# Substitutions in a minibinder against a Corynebacterium AMIN-like domain

The target is the AMIN-like domain-containing (lipo)protein from Corynebacterium.

Target sequence: MIPIGMIVGNYDDYDQVTINFAGTNTPEWTAEYIDNPTQQGSGRPIKYDGDHALNLYIKNVAMPFEVGRDDPNLSPVPGIGSAVSEVRSGGTFEGQAQFVIGLKDSKHPYKVHTEQNPTRLIIDVQH

Starting binder: QTITRAEFRARLFRIADALAEEYREAEGGSISEERVESHALLFVDGYRRALRSGRDPKDPADKLAEHNPSLAAYFKKFIDQADKLLARVKFLQ

All structures and binding outcomes here are predictions from modelled complexes, not measurements.

Step 1. Let's talk about the binder substitutions leucine 41 to isoleucine, leucine 42 to proline and leucine 64 to glutamine. Together they hurt predicted binding badly. In the starting design, Leu41 rests on target Gln39, Gly91 and Phe93, Leu42 on target Met63 and Phe65, and Leu64 on that same Phe65. The variant cannot be placed reliably on the target. A proline inside helix 2 is an obvious suspect, but glutamine also makes a greasy contact polar, so the blame stays shared.

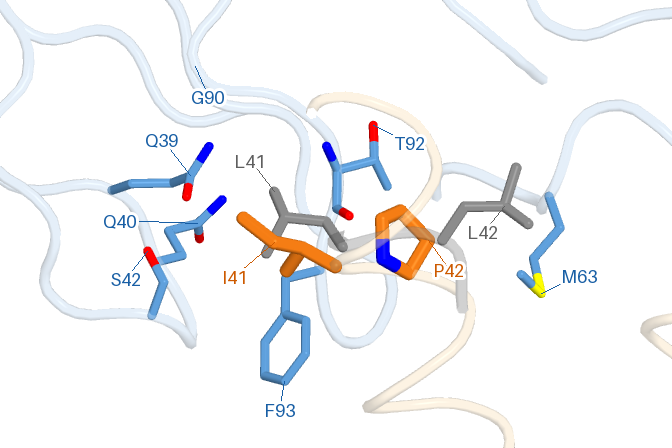
Leucine 41 to isoleucine and leucine 42 to proline, laid onto the earlier pose near target Gln39, Met63 and Phe93, with old side chains gray, new ones orange and the target's blue. Each close-up shows one of several predicted models, with close polar atoms joined by dashes; the text counts only contacts that most of the models share.

Step 2. For arginine 9 to histidine, the predicted change in binding is an increase, and this becomes the incumbent. Both side chains, on helix 1, hydrogen bond to the backbone of target Gly41. The gains lie elsewhere: binder Leu42 reaches target Pro64, and binder Asn68 hydrogen bonds to target Asp70. The binder may settle differently, but the local contact doesn't explain the improvement.

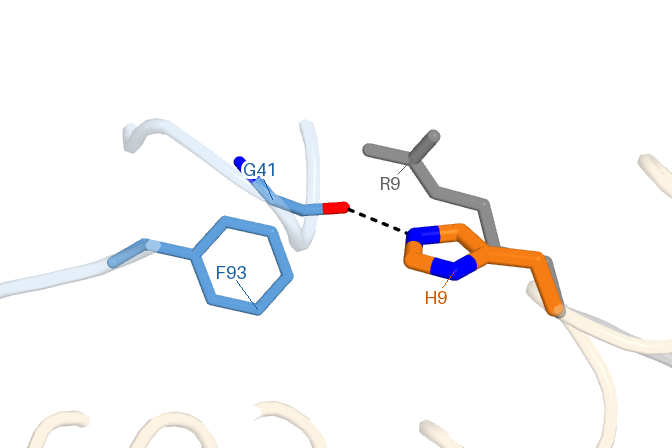
Arginine 9 to histidine, with target Gly41 and Phe93.

Step 3. With alanine 40 to isoleucine, interaction with the target is predicted to be disfavoured. Either residue on helix 2 only grazes target Arg44. Binder Glu37 trades packing against that arginine for a salt bridge, and binder Leu42 loses target Pro64. The extra bulk seems to disturb its neighbours without earning a contact.

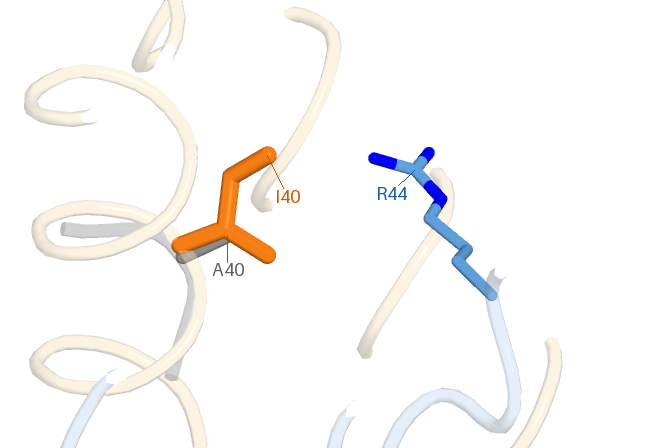
Alanine 40 to isoleucine, with target Arg44.

Step 4. The computed call for phenylalanine 13 to asparagine, glutamate 37 to aspartate and phenylalanine 91 to glycine is a large loss. In the incumbent, Phe13 covers target Gly41, Ser42 and Phe93, and Glu37 lies against target Arg44. The variant has no dependable bound arrangement to inspect. Binder Phe91, in a strand, makes no lasting target contact, so any harm from glycine there would probably come through the binder's fold.

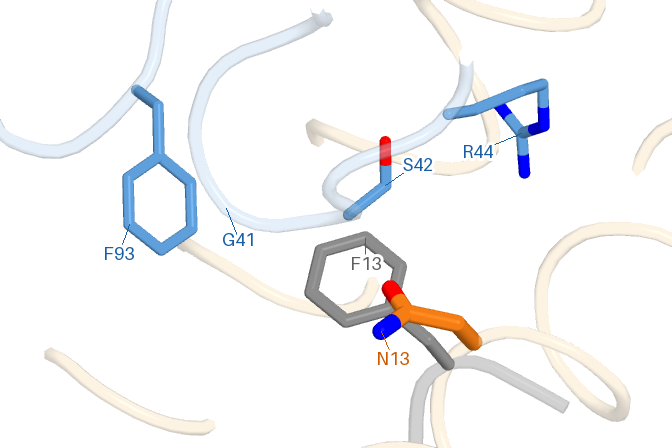
Phenylalanine 13 to asparagine, with target Gly41, Ser42, Arg44 and Phe93.

Step 5. As a result of glycine 46 to methionine, arginine 48 to tyrosine and asparagine 68 to arginine, predicted affinity decreases. Met46 reaches target Met63 and Phe65, where glycine hardly made contact. Tyr48 leans on target Phe93 but gives up the salt bridge to target Glu94, while the loop residue Arg68 leaves target Asp70 to pair with Asp71. Binder Phe13, Leu42 and Pro60 each lose some packing, and the new contacts apparently don't cover these costs.

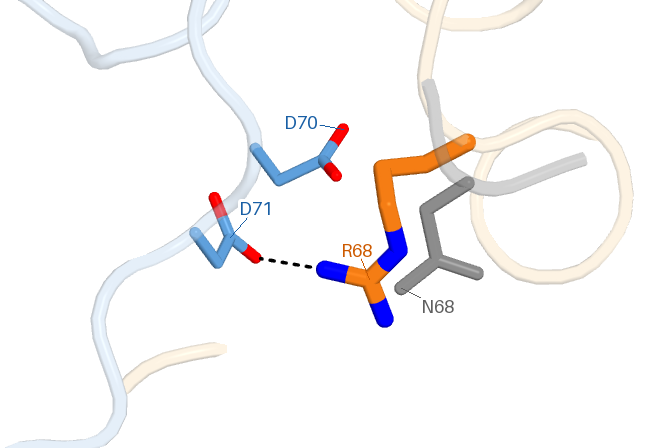
Asparagine 68 to arginine, with target Asp70 and Asp71.

Step 6. Let's talk about leucine 42 to methionine. It leaves predicted binding about where it was, and the incumbent stays. Methionine keeps target Met63 and Phe65 and lets go of Pro64. Either hydrophobic side chain seems to serve against this nonpolar patch.

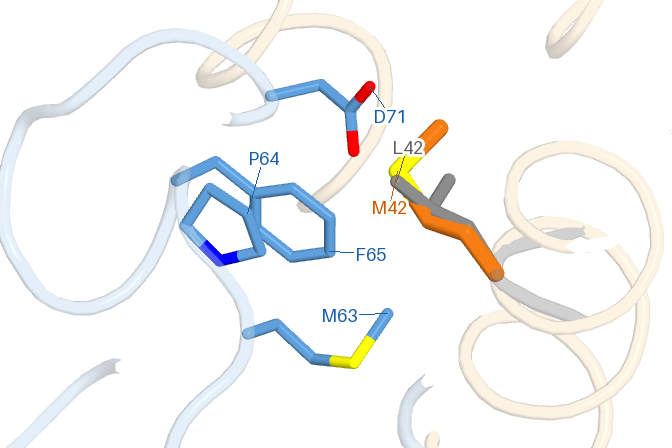
Leucine 42 to methionine, with target Met63, Pro64 and Phe65.

Step 7. For valine 44 to leucine, the predicted change in binding is a steep decrease. Leucine, on helix 2, still meets target Phe93, but its surroundings rearrange. Binder Phe13 slips from target Gly41 and Phe93 onto Arg44, and binder Glu37 leaves that arginine for target Ser42. I infer that the larger side chain crowds this part of the interface.

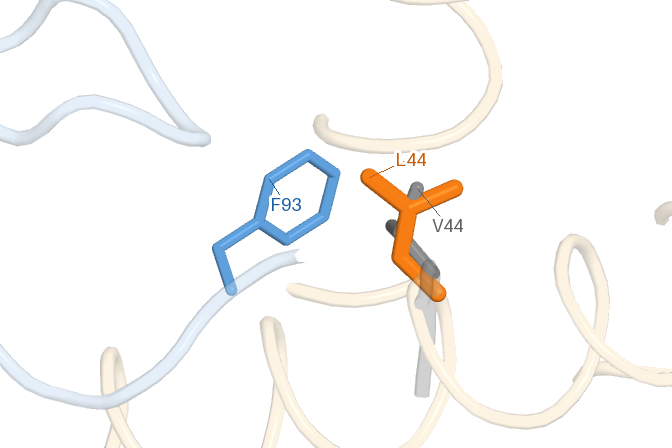
Valine 44 to leucine, with target Phe93.

Step 8. With arginine 48 to aspartate, arginine 49 to tyrosine and asparagine 68 to histidine, interaction is predicted to be strongly disfavoured. The arginines had formed salt bridges with target Glu94 and Glu66, respectively. Now Asp48 puts a negative charge beside Glu94, and Tyr49 offers only packing on target Met63. His68 stays against target Asp70 without the hydrogen bond. Stripping positive charge from opposite an acidic surface is the likely problem, though no substitution is isolated.

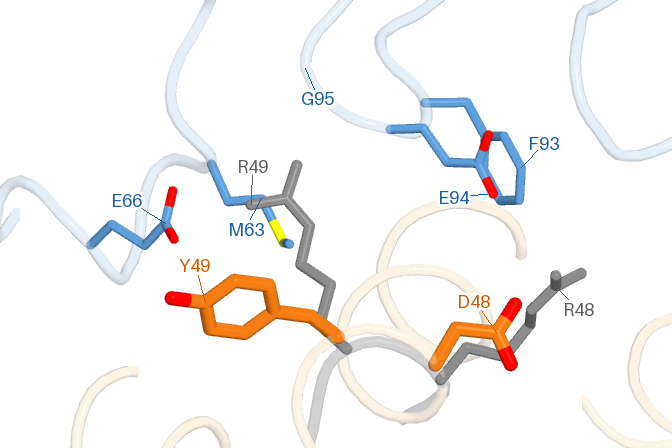
Arginine 49 to tyrosine and arginine 48 to aspartate, with target Met63, Glu66 and Glu94.

Step 9. The computed call for phenylalanine 75 to tryptophan is essentially no change, so it is not kept. The larger ring reaches from helix 4 to target Phe65, which phenylalanine only brushed. Meanwhile binder Leu42 loses target Pro64, and binder Asp45 comes close to the like charge of target Glu94. These effects may cancel.

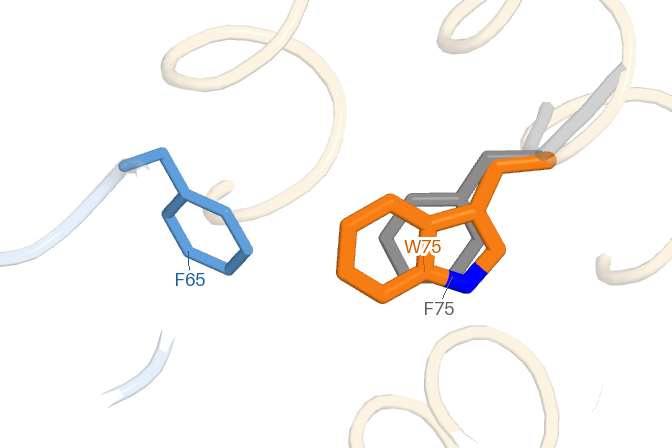
Phenylalanine 75 to tryptophan, with target Phe65.

Step 10. As a result of leucine 42 to methionine, glycine 46 to valine and aspartate 80 to alanine, predicted affinity increases greatly, and the new incumbent carries all three alongside His9. Met42 holds target Met63 and Phe65, and Val46 adds packing on Phe65 that glycine could not supply. Position 80, on helix 4, stays clear of the target, though alanine may steady the helix. Binder Arg35 and His39 give up hydrogen bonds to target Asp71, with Arg35 bonding to target Asn73 instead. Since Met42 alone was neutral, the gain presumably needs Val46, Ala80 or some combination of the three.

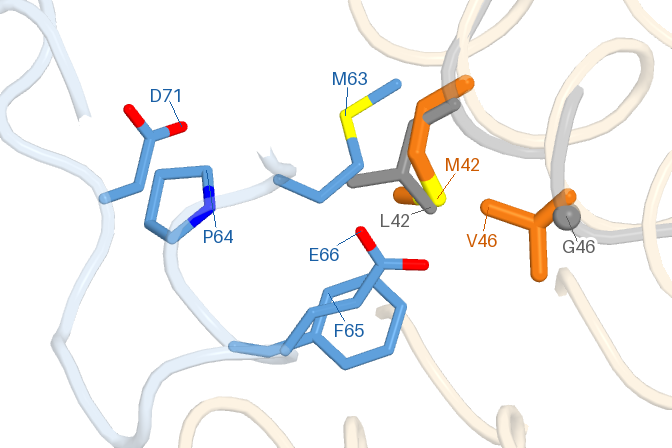
Leucine 42 to methionine and glycine 46 to valine, with target Met63, Pro64 and Phe65.

Step 11. Let's talk about histidine 9 to glutamate, arginine 52 to lysine and histidine 67 to glutamine. They hurt predicted binding. Glu9 drops the hydrogen bond to target Gly41, while Lys52 preserves the salt bridge to target Glu94. On helix 3, His67 had lain against target Phe65, Gly68 and Arg69 and hydrogen bonded to Asp70. Glutamine keeps Phe65 and bonds to the Gly68 backbone instead, a thinner fit that may contribute to the loss.

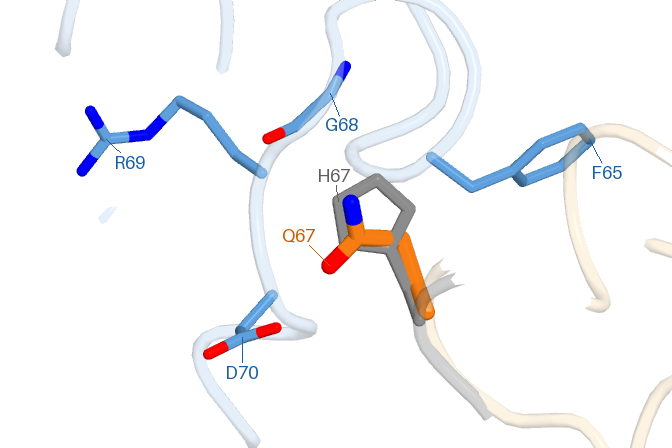
Histidine 67 to glutamine, with target Phe65, Gly68, Arg69 and Asp70.

Step 12. For leucine 41 to tyrosine, the predicted change in binding is a large decrease. Tyrosine keeps leucine's partners, adds target Gln40 and Thr92, and hydrogen bonds to the Gln40 backbone. Yet binder His9, Glu37 and Pro60 lose their holds on target Gly41, Arg44 and Phe65, respectively. The ring probably fits only by displacing the rest of the binder.

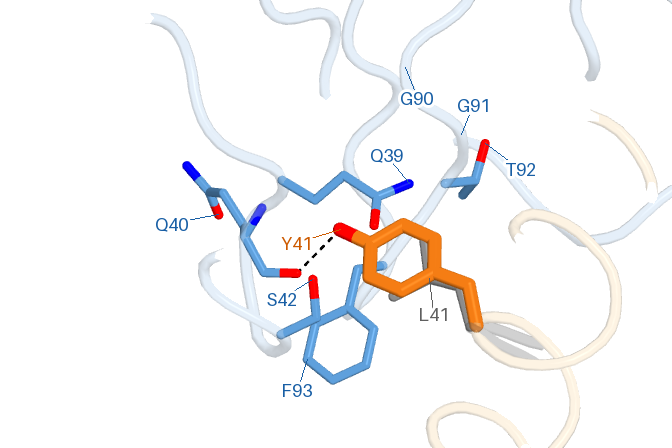
Leucine 41 to tyrosine, with target Gln39, Gln40, Gly91, Thr92 and Phe93.

Step 13. With valine 44 to glutamine, interaction is predicted to be disfavoured. Valine now only skims target Phe93, and glutamine finds no stable partner. Binder Phe13 again moves from target Gly41 to Arg44, as it did with leucine here. A polar and a nonpolar replacement causing similar shifts suggests that size matters at this position.

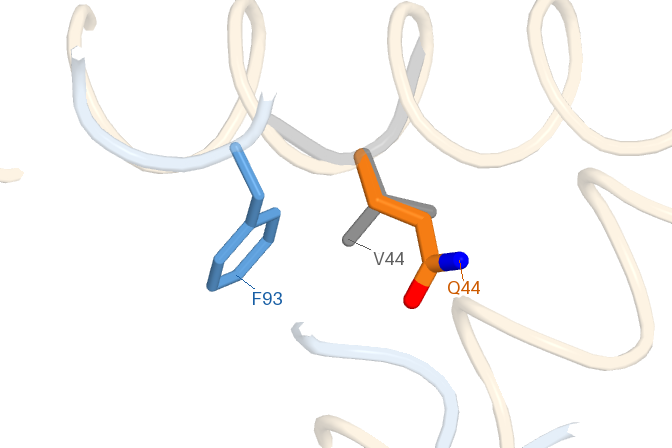
Valine 44 to glutamine, with target Phe93.

Step 14. The computed call for arginine 35 to aspartate, valine 44 to isoleucine and arginine 48 to glutamate is a heavy loss. None of these new helix 2 residues engages the target consistently. The hydrogen bond to target Asn73 and position 48's salt bridge to target Glu94 disappear, and binder Phe13 loses target Gly41 and Ser42. Both the charge reversals near acidic residues and the added bulk at 44 could be responsible.

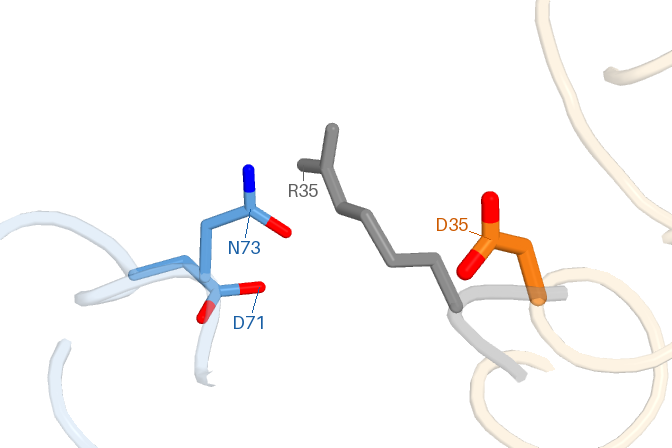
Arginine 35 to aspartate, with target Asp71 and Asn73.

Step 15. As a result of aspartate 45 to tryptophan, arginine 52 to lysine and histidine 67 to serine, predicted affinity falls sharply. Trp45 spreads over target Met63 and the stretch from Thr92 to Gly95. It removes a like-charge clash with target Glu94, but also aspartate's hydrogen bond to that residue's backbone. Lys52 fails to reach Glu94 this time, and Ser67 scarcely meets target Phe65 and Asp70. The broader hydrophobic contact seemingly cannot replace these anchors.

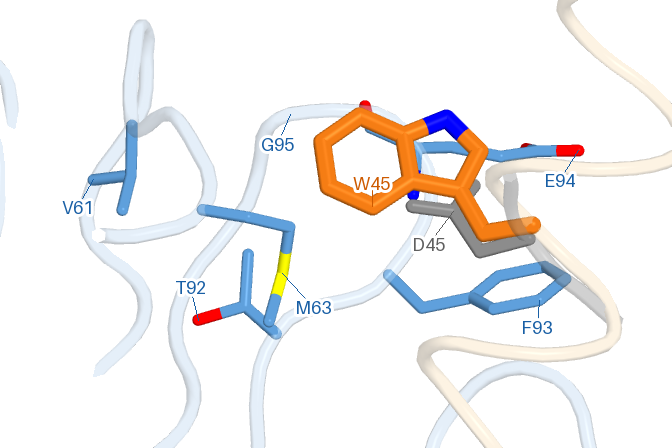
Aspartate 45 to tryptophan, with target Met63, Thr92, Phe93, Glu94 and Gly95.

Step 16. Let's talk about phenylalanine 13 to asparagine, glutamate 37 to aspartate and leucine 86 to arginine. They hurt predicted binding. Asn13 keeps target Ser42 but loses Gly41, Asp37 still lies against target Arg44, and position 86 remains outside the interface. The first two substitutions also appeared in step 4. The milder loss here could reflect keeping binder Phe91, or simply the improved incumbent.

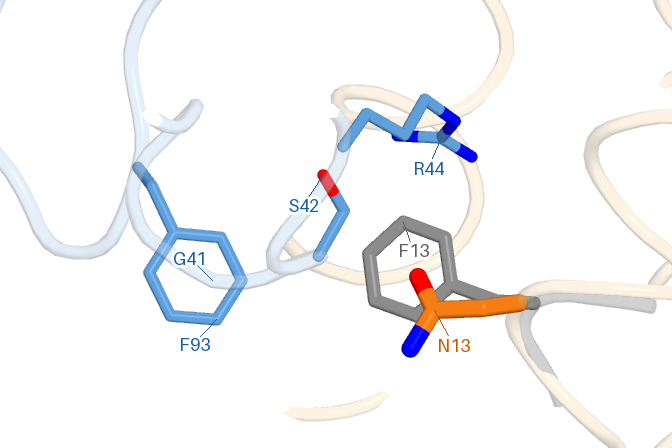
Phenylalanine 13 to asparagine, with target Gly41, Ser42, Arg44 and Phe93.

Step 17. For histidine 9 to asparagine, the predicted change in binding is negligible, and the incumbent stands. The hydrogen bond to the backbone of target Gly41 goes, and nothing replaces it. That bond therefore looks dispensable, and its disappearance in other variants is more likely a sign of movement than the cause of their losses.

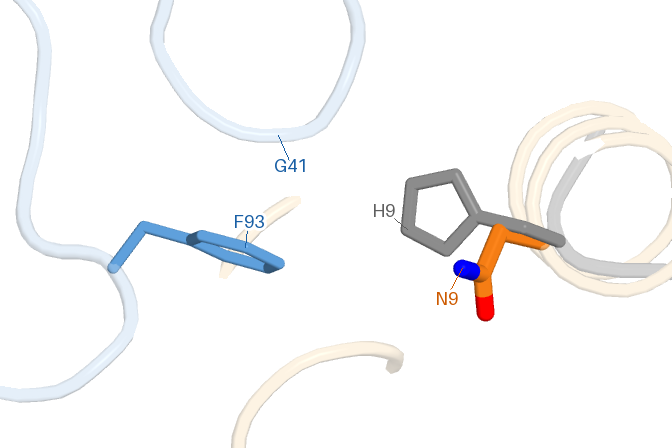
Histidine 9 to asparagine, with target Gly41 and Phe93.

Step 18. With leucine 41 to isoleucine, interaction is predicted to be disfavoured. Isoleucine retains target Gln39 and Phe93 but misses Gly91, and binder Glu37 no longer lies against target Arg44. The two residues are the same size, so branching nearer the backbone probably spoils the fit. Taken with tyrosine, this points to a site that selects for leucine's shape.

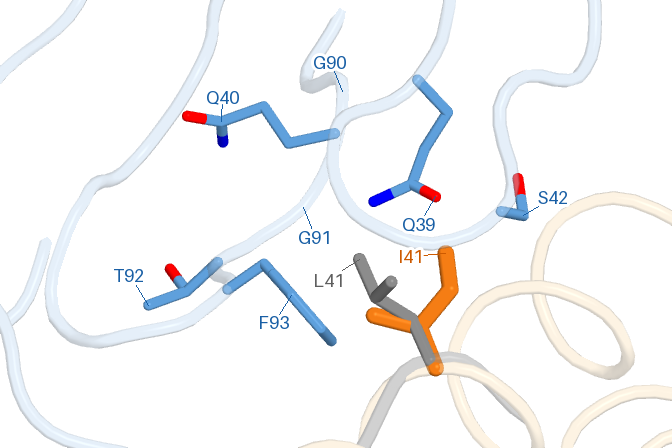
Leucine 41 to isoleucine, with target Gln39, Gly91 and Phe93.

The best design is the incumbent from step 10, carrying arginine 9 to histidine, leucine 42 to methionine, glycine 46 to valine and aspartate 80 to alanine. It is predicted to bind far better than the start, with a confidently modelled interface.

Final binder: QTITRAEFHARLFRIADALAEEYREAEGGSISEERVESHALMFVDVYRRALRSGRDPKDPADKLAEHNPSLAAYFKKFIAQADKLLARVKFLQ

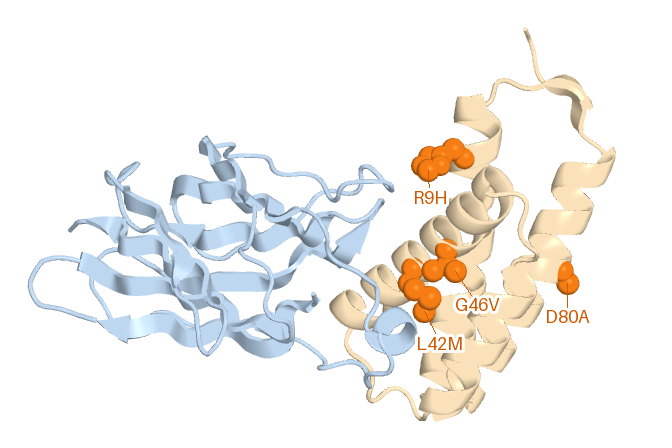
The final complex, with the target pale blue, the binder pale orange and the side chains that differ from the start as orange spheres.

The predictions favour a binder whose helix 2 spans two hydrophobic patches. Around target Met63 and Phe65, they favour methionine or leucine at binder position 42, with Val46, Pro60, Lys63, Leu64 and His67 surrounding the Phe65 ring. Beside target Gly91 and Phe93, they favour leucine at 41 and compact valine at 44, with binder Phe13 covering target Gly41 and Ser42 nearby.

Around these patches, the favoured design pairs opposite charges. Binder Arg48 and Arg52 meet target Glu94, and binder Arg49 meets target Glu66, while binder Asp17 and Glu34 meet target Arg44 and Arg88. Binder Arg35, Asp45 and His67 add hydrogen bonds to target Asn73, the Glu94 backbone and Asp70, respectively. Position 9 accepts histidine or asparagine.

The clearest things to avoid, each tested alone, are extra bulk at binder positions 40 and 44, and tyrosine or isoleucine at 41. Acidic residues at 35 or 48, proline within helix 2, and replacing Phe13 or His67 also look unfavourable, though that evidence comes only from combined substitutions. On this surface, the predictions favour keeping the overall fit over adding contacts at one position.